# Substitutions at the interface between an antibody Fv and muconolactone Delta-isomerase

A largely helical surface that mixes small hydrophobic side chains with long, charged ones poses a double problem. A binder has to cover shallow nonpolar patches while leaving the neighbouring charges either solvated or paired. The site considered here, on muconolactone Delta-isomerase from Actinomycetes, presented this problem to an antibody Fv. Nothing was measured in the laboratory: all structures were predicted, and each effect was judged by a computed interface score.

Target sequence: MEFLVRTENLLPPETSDETRERLRAAERERAQQLRAAGTLKRLWRVPGRNATVGLYEAEDPAVLHEALTSLPMWKWMDVRVEALATHPQER

Starting Fv: VH: QVELVQSGAEVKKPGESLKISCKGSGFTFLIGSIGWVRQAPGKGLEWMGIIGVAKDEARYSPSFQGQVTISADKSISTAYLQWSSLKASDTAMYYCATFNYYTQSLQYWGQGTLVTVSS VL: DIALTQPASVSGSPGQSITISCTGTSSDTGVLDYASWYQQHPGKAPKLMIYDVSERPSGVSNRFSGSKSGNTASLTISGLQAEDEADYYCSSSELFEGATVFGGGTKLTVL

Predicted starting complex, target first:
């Protein structure tokens, strides 16, 4: 199944530059692992917001949840998930 | 329903090579990371390193860097711990365990593989 | 480098409460923000009892509780039972696939 995942990063603005960079580096590393597994297919930045749209593939919502909660910034994310079905025109 | 099954006990001589295995199941294994932990007889737990299964990229404890090789084969859901030349001091129980990123901990453990190195 | 110090042993009687301490050697009080506790019976693999300082995995009795104050994490076992006799390890790890550090372990004896 494919999922469109919208995230907004709510990391407190008072977070030090050092901590912010460590979290970003950890997030990049984890995302690369999810890409290598085929779970994370594509990411987009939302212009003008500290937000991301991701295309994910997982067997079911529980597997998707496991992937999302494994992200280093999970605790500060506001996440919206839309499950996608194959459109008849794509069959 | 994560299950880790390790290869059987090994009795080896110094200088021999050895590769032990840790077989996991399912999608959780594919996106997971597998840690290796050593426990010498009567001693505590020692973290050896970790591998991201899908990337097949390992990180090592400084104490074990260059001493062992950690690898994975995602096509058969298996992680490996390998020595090119065993020493008597390698006699220990070796555990594999899944690293859970949400809990930041080693959540599911294999049954252990006893490695005995003696002449 | 981070080292975790635990007492070598602790004992209690059935029905009592006991506490096992885990102290980091770093002055950084955040070193134990992701502290975990493992139980190991003889001849068995370790079992995760507490993660994220105070959280219990599914299936772990509420007799087990965790806390942190400054640079010291604590595991408290209430209503001690004979089955609680085991070795207990604290651990700390980094936010990503970083190094995991174990304490030296504490042998709990139930008298």
């Amino acid at each position: 199944m494919e999922f469109l995942v919208r995230t907004e990063n709510l990391l407190p603005p008072e977070t030090s530059d050092e901590t912010r960079e460590r979290l970003r580096a950890a997030e990049r590393e984890r995302a690369q692992q999810l890409r290598a597994a085929g779970t994370l297919k594509r990411l987009w930045r939302v212009p003008g917001r500290n937000a991301t749209v991701g295309l994910y593939e997982a067997e079911d919502p529980a597997v998707l949840h496991e992937a999302l909660t494994s992200l280093p910034m999970w605790k500060w994310m506001d996440v919206r998930v839309e499950a996608l079905a194959t459109h008849p025109q794509e069959r | 329903q994560v299950e880790l099954v390790q290869s059987g006990a090994e009795v080896k001589k110094p200088g021999e090579s050895l590769k032990i295995s840790c077989k996991g199941s399912g999608f959780t294994f594919l996106i997971g990371s597998i840690g290796w932990v050593r426990q010498a007889p009567g001693k505590g737990l020692e973290w050896m390193g970790i591998i991201g299964v899908a990337k097949d990229e390992a990180r090592y404890s400084p104490s074990f860097q260059g001493q062992v090789t950690i690898s994975a084969d995602k096509s058969i859901s298996t992680a490996y711990l390998q020595w090119s030349s065993l020493k008597a001091s390698d006699t220990a129980m070796y555990y594999c365990a899944t690293f859970n990123y949400y809990t930041q901990s080693l959540q599911y453990w294999g049954q252990g593989t006893l490695v005995t190195v003696s002449s | 480098d981070i080292a975790l110090t635990q007492p070598a042993s602790v004992s209690g009687s059935p029905g009592q409460s006991i506490t096992i301490s885990c102290t980091g050697t770093s002055s950084d009080t955040g070193v134990l923000d992701y502290a975990s506790w493992y139980q190991q019976h003889p001849g068995k693999a370790p079992k995760l009892m507490i993660y994220d300082v105070s959280e219990r995995p599914s299936g772990v009795s509420n007799r087990f509780s965790g806390s942190k104050s400054g640079n010291t994490a604590s595991l408290t076992i209430s209503g001690l039972q004979a089955e609680d006799e085991a070795d207990y390890y604290c651990s700390s790890s980094e936010l990503f696939e970083g190094a995991t550090v174990f304490g030296g372990g504490t042998k709990l004896t139930v008298l």

Residues are numbered sequentially along each chain, not by an antibody convention. Binder residues are marked VH or VL.

In the starting model, CDR-H1 lay against the target helices, with VH Ile31 touching target Leu34, Glu66 and Ala67. In CDR-H2, VH Lys55 formed a salt bridge with target Glu29. CDR-H3 placed VH Tyr101 against target Arg30 and VH Tyr102 against target Trp74, while the light chain reached target Leu23, Ala26 and Lys75. Each variant was made from the current lead, initially this design, and compared with it.

## VH Phe27→Tyr

Replacing VH Phe27 with tyrosine in CDR-H1 left predicted binding about the same. Both rings rested on target Thr39 and Val63, and the added hydroxyl formed a hydrogen bond to Thr39. Elsewhere, target Glu29 lost both its salt bridge with VH Lys55 and its unfavourable proximity to VH Glu57. Gains and losses may have cancelled, and the starting design remained the lead.

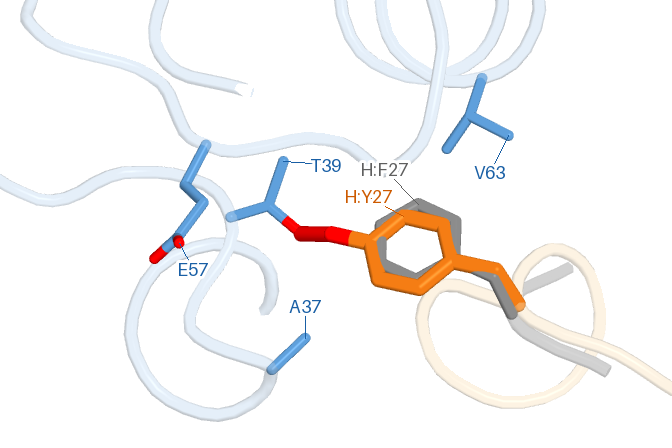
VH Phe27→Tyr, with the old side chain in gray, the new one in orange, and target Ala37, Thr39, Glu57 and Val63 in blue. Each close-up shows one of several predicted models, with close polar atoms joined by dashes; some don't hold up in repeat predictions, and the text doesn't count them.

## VL Phe96→Asp

The CDR-L3 variant VL Phe96→Asp was predicted to bind better and became the current lead. Phenylalanine had touched target Ala26, whereas aspartate lay against Ala25. VH Thr28 gained a backbone hydrogen bond to target Glu66, and VH Tyr101 exchanged packing on target Ser70 for Gln33 and Pro72. Since the aspartate formed no salt bridge, the benefit may have come from removing a bulky ring and letting the Fv settle differently.

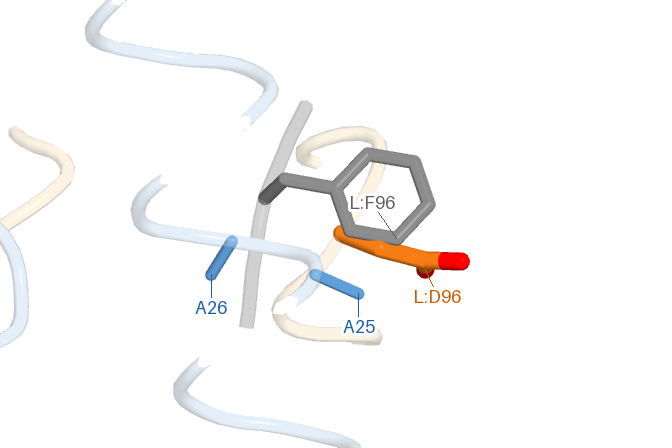
VL Phe96→Asp beside target Ala25 and Ala26, with the previous binder superimposed on the new pose.

## VH Tyr102→Arg

By the score, VH Tyr102→Arg in CDR-H3 was level with the current lead, and it was not retained. Tyrosine had contacted target Ser70, Trp74 and Lys75 and shared a main-chain hydrogen bond with Ser70. Arginine kept only the contact with Trp74. The contacts did not explain why these losses carried no evident cost.

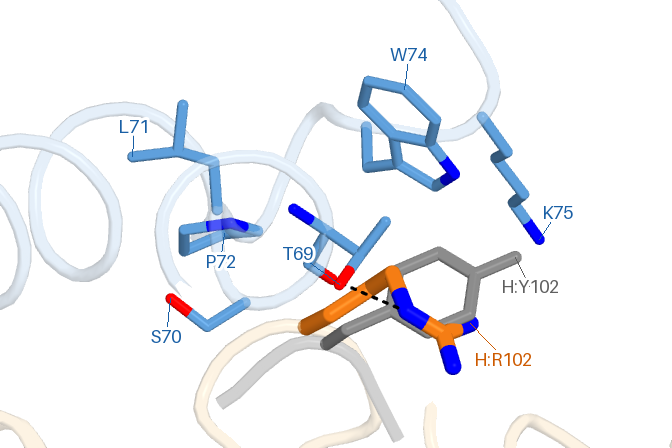
VH Tyr102→Arg with target Ser70, Trp74, Lys75 and their neighbours.

## VL Ser93→Asp

VL Ser93→Asp made no appreciable difference to predicted binding, so the lead was unchanged. The CDR-L3 serine had a backbone hydrogen bond with target Arg22, while aspartate had no consistent target contact. That bond appeared dispensable, and a negative charge introduced here did not pair with the arginine.

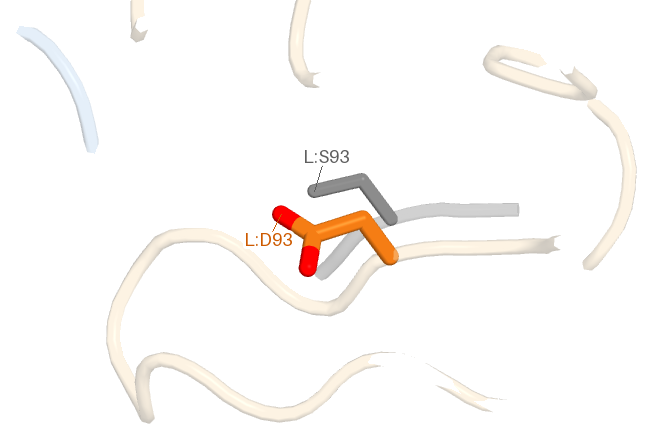
VL Ser93→Asp, with no target residue near enough to be drawn.

## VL Gly30→Asp

The score was likewise indifferent to VL Gly30→Asp in CDR-L1, and glycine was kept. Aspartate preserved the backbone hydrogen bond to target Arg22 and added packing and a salt bridge with it. However, it also approached target Glu18, and VH Lys55 lost contact with target Ala36. Repulsion and the cost of desolvating a carboxylate may have offset the new ion pair.

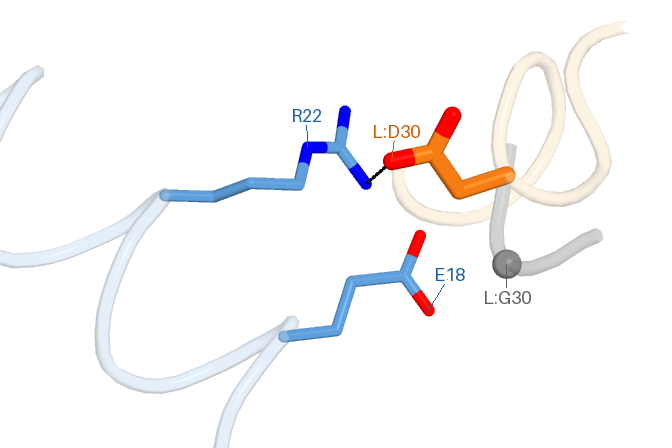
VL Gly30→Asp with target Glu18 and Arg22.

## VH Leu30→Thr

With VH Leu30→Thr in CDR-H1, the Fv was predicted to bind about as well as the current lead, which stayed in place. Leucine had rested against target Ala37, which the shorter threonine only grazed, and VH Tyr101 lost its packing against target Gln33. The leucine contact therefore seemed to contribute little.

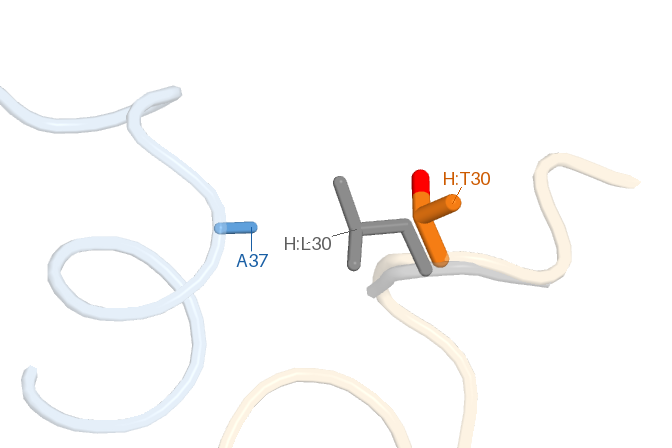
VH Leu30→Thr next to target Ala37.

## VH Tyr101→Trp

VH Tyr101→Trp in CDR-H3 was predicted to bind far more tightly and was carried forward. Tyrosine and tryptophan both lay against target Glu29, Arg30, Gln33 and Pro72, and both hydrogen-bonded to Gln33, so the identity of the partners did not account for the gain. Plausibly, the broader indole covered the proline and the aliphatic portions of the polar side chains more completely.

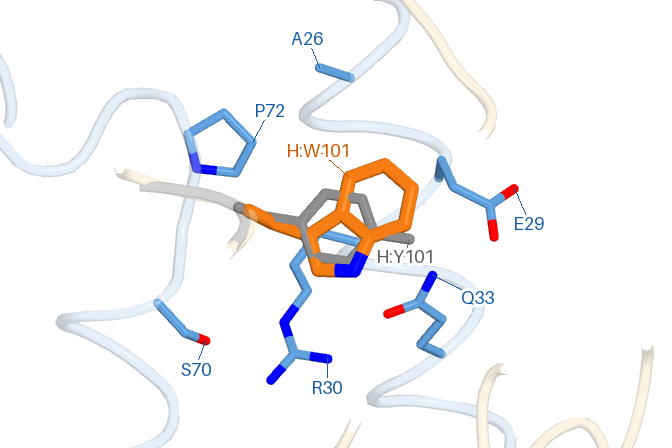
VH Tyr101→Trp among target Ala26, Glu29, Arg30, Gln33, Ser70 and Pro72.

## VH Phe27→Arg

Against this new lead, VH Phe27→Arg was inferior by the score and was set aside. Phenylalanine now only brushed target Glu66, whereas arginine contacted target Glu59 and Val63 and formed a salt bridge with Asp60. Meanwhile, VH Thr28 traded its hydrogen bonds to target Glu66 for packing on Val63 and Glu66, and VH Lys55 lost contact with target Gln33. The new ion pair apparently did not compensate for the disturbance to its neighbours.

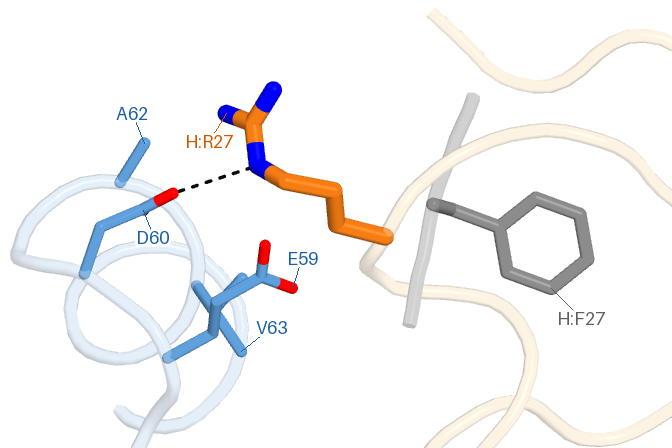
VH Phe27→Arg near target Glu59, Asp60, Ala62 and Val63, with the previous binder overlaid on the new pose.

## VH Phe27→Ser

VH Phe27→Ser was predicted to bind far more weakly, and phenylalanine stayed. The ring's marginal contact with target Glu66 gave way to marginal contacts with Glu59 and Val63, and VH Thr28 again touched target Glu66 without hydrogen-bonding to it. As tyrosine had been tolerated earlier, an aromatic ring here may have served mainly to hold CDR-H1 in shape.

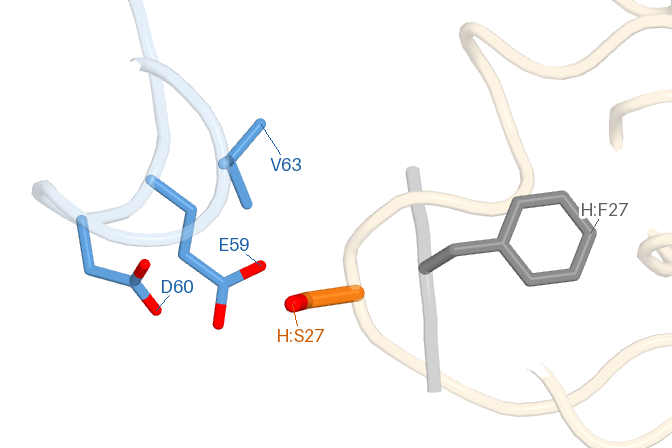
VH Phe27→Ser near target Glu59, Asp60 and Val63, with the previous binder aligned to the new pose.

## VH Ser33→Gln

The CDR-H1 substitution VH Ser33→Gln was far inferior by the score and was discarded. Serine had made only light contact with target Arg30 and Gln33, while the new glutamine hydrogen-bonded to target Gln33. The contacts alone did not explain the penalty. One possibility is that the longer side chain crowded a closely fitted part of the interface.

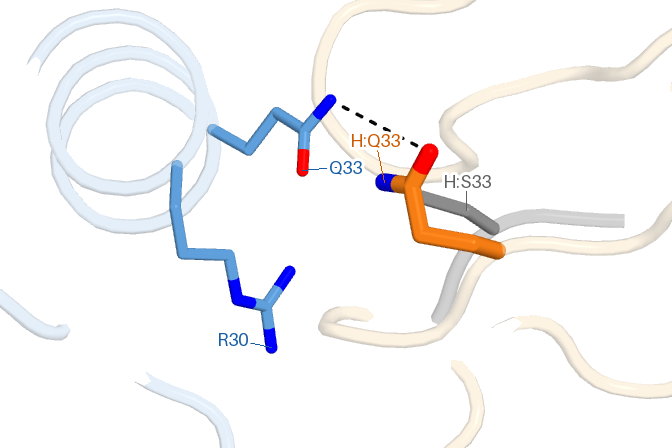
VH Ser33→Gln with target Arg30 and Gln33.

## VH Tyr102→Arg, revisited

Made in the lead that carried VH Trp101, VH Tyr102→Arg was predicted to bind far worse and was not kept. Arginine still touched target Ser70 and Trp74 and hydrogen-bonded to the backbone of Thr69, but it lost tyrosine's main-chain bond to Ser70 and contact with Lys75. VH Phe27 gained contact with target Val63, while target Glu66 lost its backbone hydrogen bond with VH Thr28 and its packing with VH Ile31. The earlier neutral result suggested that the adjacent tryptophan had made this position less forgiving.

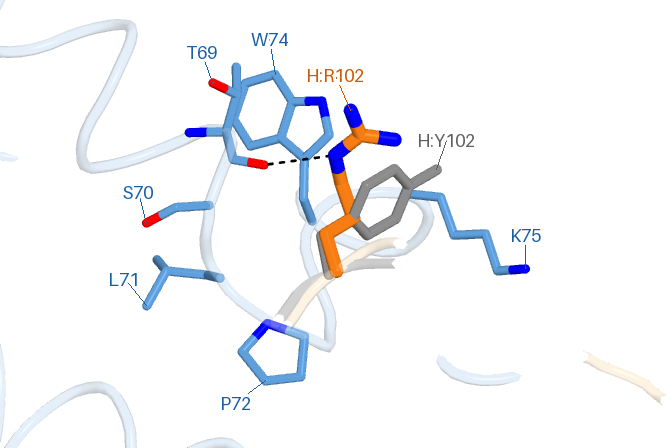
VH Tyr102→Arg beside target Thr69, Ser70, Trp74 and Lys75.

## VH Lys55→Glu

Reversing a CDR-H2 charge through VH Lys55→Glu gave a variant predicted to bind more weakly, so lysine was retained. The salt bridge to target Glu29 disappeared, along with the hydrogen bond and packing to target Gln32, leaving only contact with Gln33. This was consistent with a preference for a cationic hydrogen-bond donor opposite this part of the helix.

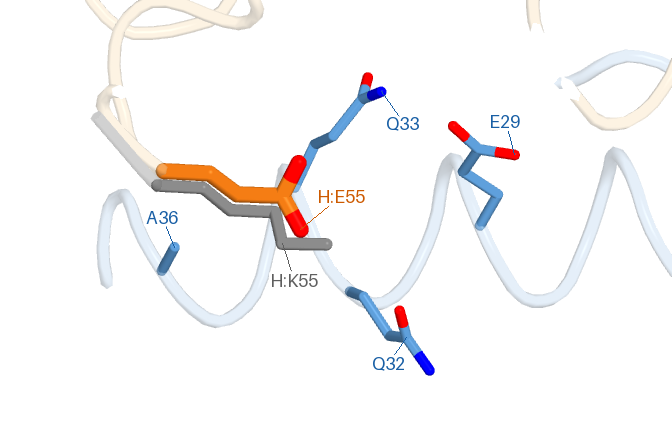
VH Lys55→Glu with target Glu29, Gln32, Gln33 and Ala36.

## VH Gly52→Leu

VH Gly52→Leu in CDR-H2 was far superior by the score and became the current lead. Glycine had made no persistent target contact. Leucine lightly touched target Glu29 and Gln33, and VH Ala54 gained packing against target Gln33. These additions were modest for so large an effect, so leucine may also have filled a gap or steadied the loop by replacing a flexible glycine.

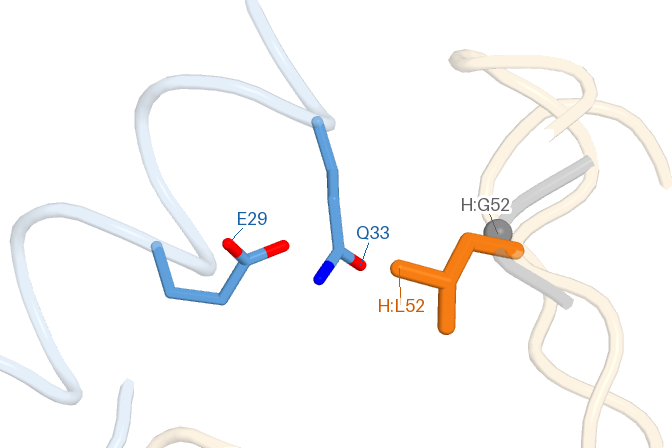
VH Gly52→Leu beside target Glu29 and Gln33.

## VH Tyr102→Met

Predicted binding was essentially unchanged by VH Tyr102→Met, which was not adopted. Methionine preserved the main-chain bond to target Ser70 and the packing on Ser70 and Trp74, and it reached Leu71 and Pro72 in place of Lys75. VH Trp101 lost contact with target Pro72, VL Leu95 lost target Leu23, and VL Asp28 approached the like-charged target Glu18. A flexible nonpolar chain thus seemed an adequate replacement for the ring.

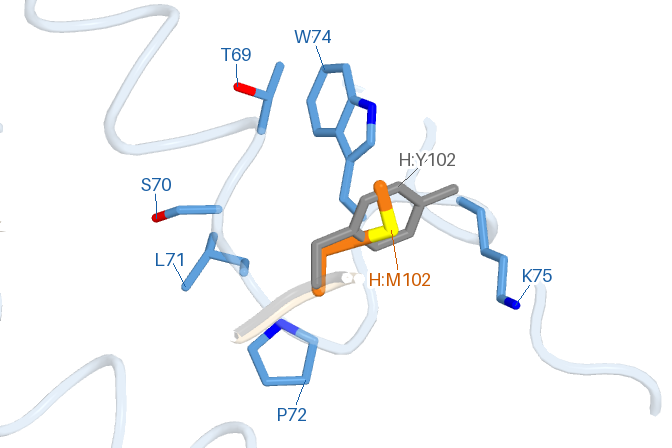
VH Tyr102→Met with target Ser70, Leu71, Pro72, Trp74 and Lys75.

## VH Tyr102→Phe

VH Tyr102→Phe scored on a par with the current lead and did not displace it. Phenylalanine reproduced the contacts with target Ser70, Trp74 and Lys75, including the main-chain bond to Ser70. The tyrosine hydroxyl therefore appeared unnecessary.

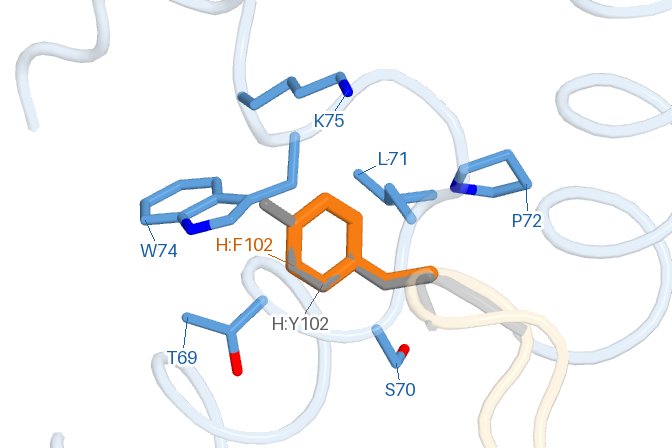
VH Tyr102→Phe alongside target Ser70, Trp74, Lys75 and nearby residues.

## VL Asp96→Ser

The VL Asp96→Ser variant was predicted to bind neither better nor worse, and aspartate remained. Serine kept the contact with target Ala25 but not Ala26, and VL Leu95 lost contact with target Leu23. This supported the inference that the earlier gain here owed more to removing phenylalanine than to adding a negative charge.

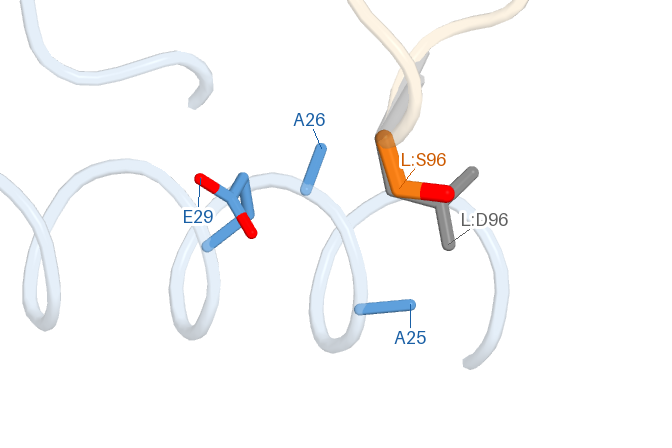
VL Asp96→Ser near target Ala25, Ala26 and Glu29.

## VH Ser33→Trp

VH Ser33→Trp was predicted to bind far worse and was rejected. Serine had sat lightly against target Arg30 and Gln33, but with tryptophan the complex could not be modelled reliably, so no new contacts could be assigned. Together with the glutamine result, this suggested that the position had little room for a larger side chain.

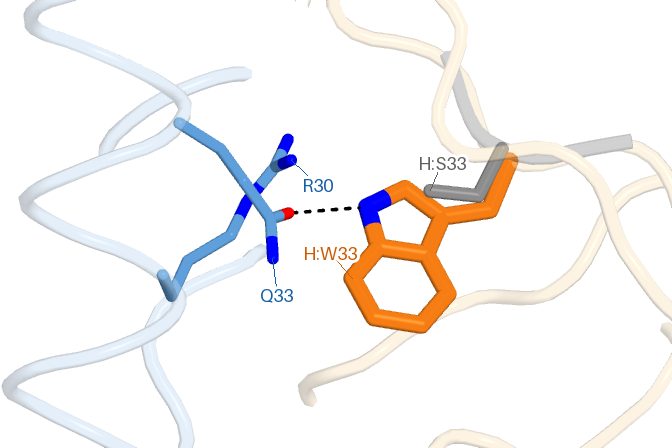
VH Ser33→Trp with target Arg30 and Gln33.

## The resulting design and the preferences of the site

The best design combined VL Phe96→Asp + VH Tyr101→Trp + VH Gly52→Leu. It was predicted to bind far more tightly than the starting Fv, and its interface was modelled with confidence.

Final Fv: VH: QVELVQSGAEVKKPGESLKISCKGSGFTFLIGSIGWVRQAPGKGLEWMGIILVAKDEARYSPSFQGQVTISADKSISTAYLQWSSLKASDTAMYYCATFNWYTQSLQYWGQGTLVTVSS VL: DIALTQPASVSGSPGQSITISCTGTSSDTGVLDYASWYQQHPGKAPKLMIYDVSERPSGVSNRFSGSKSGNTASLTISGLQAEDEADYYCSSSELDEGATVFGGGTKLTVL

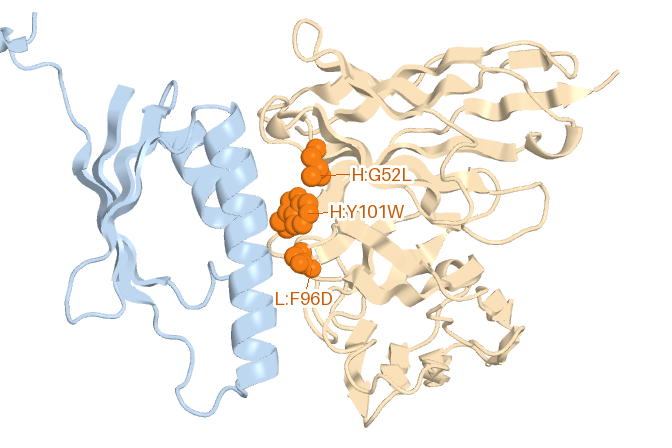
The whole final complex, with the target in pale blue, the binder in pale orange, and the side chains that differ from the start as orange spheres.

The predictions favoured nonpolar coverage of the target helix around Glu29, Arg30 and Gln33, supplied by tryptophan at VH 101 and leucine at VH 52. Alongside that tryptophan, VH 102 was best served by an uncharged, largely hydrophobic residue (tyrosine, phenylalanine or methionine) that contacted target Trp74 and kept the main-chain bond to Ser70. In CDR-H1, VH Thr28 hydrogen-bonded to target Glu66 and VH Ile31 covered target Leu34 and Ala67, with an aromatic residue preferred at VH 27. At VL 96, a small polar residue suited target Ala25 and Ala26.

Complementary charges completed the modelled interface. VH Lys55 and VH Arg59 paired with target Glu29, VL Asp33 with target Arg22, and VL Asp52 with target Lys75, although only VH Lys55 was tested by substitution.

The predictions argued against enlarging VH Ser33, removing the ring at VH 27, placing an acid at VH 55 or phenylalanine at VL 96, and putting arginine at VH 102 next to VH Trp101. Overall, they favoured a close fit that preserved the existing polar contacts over the addition of isolated hydrogen bonds or salt bridges.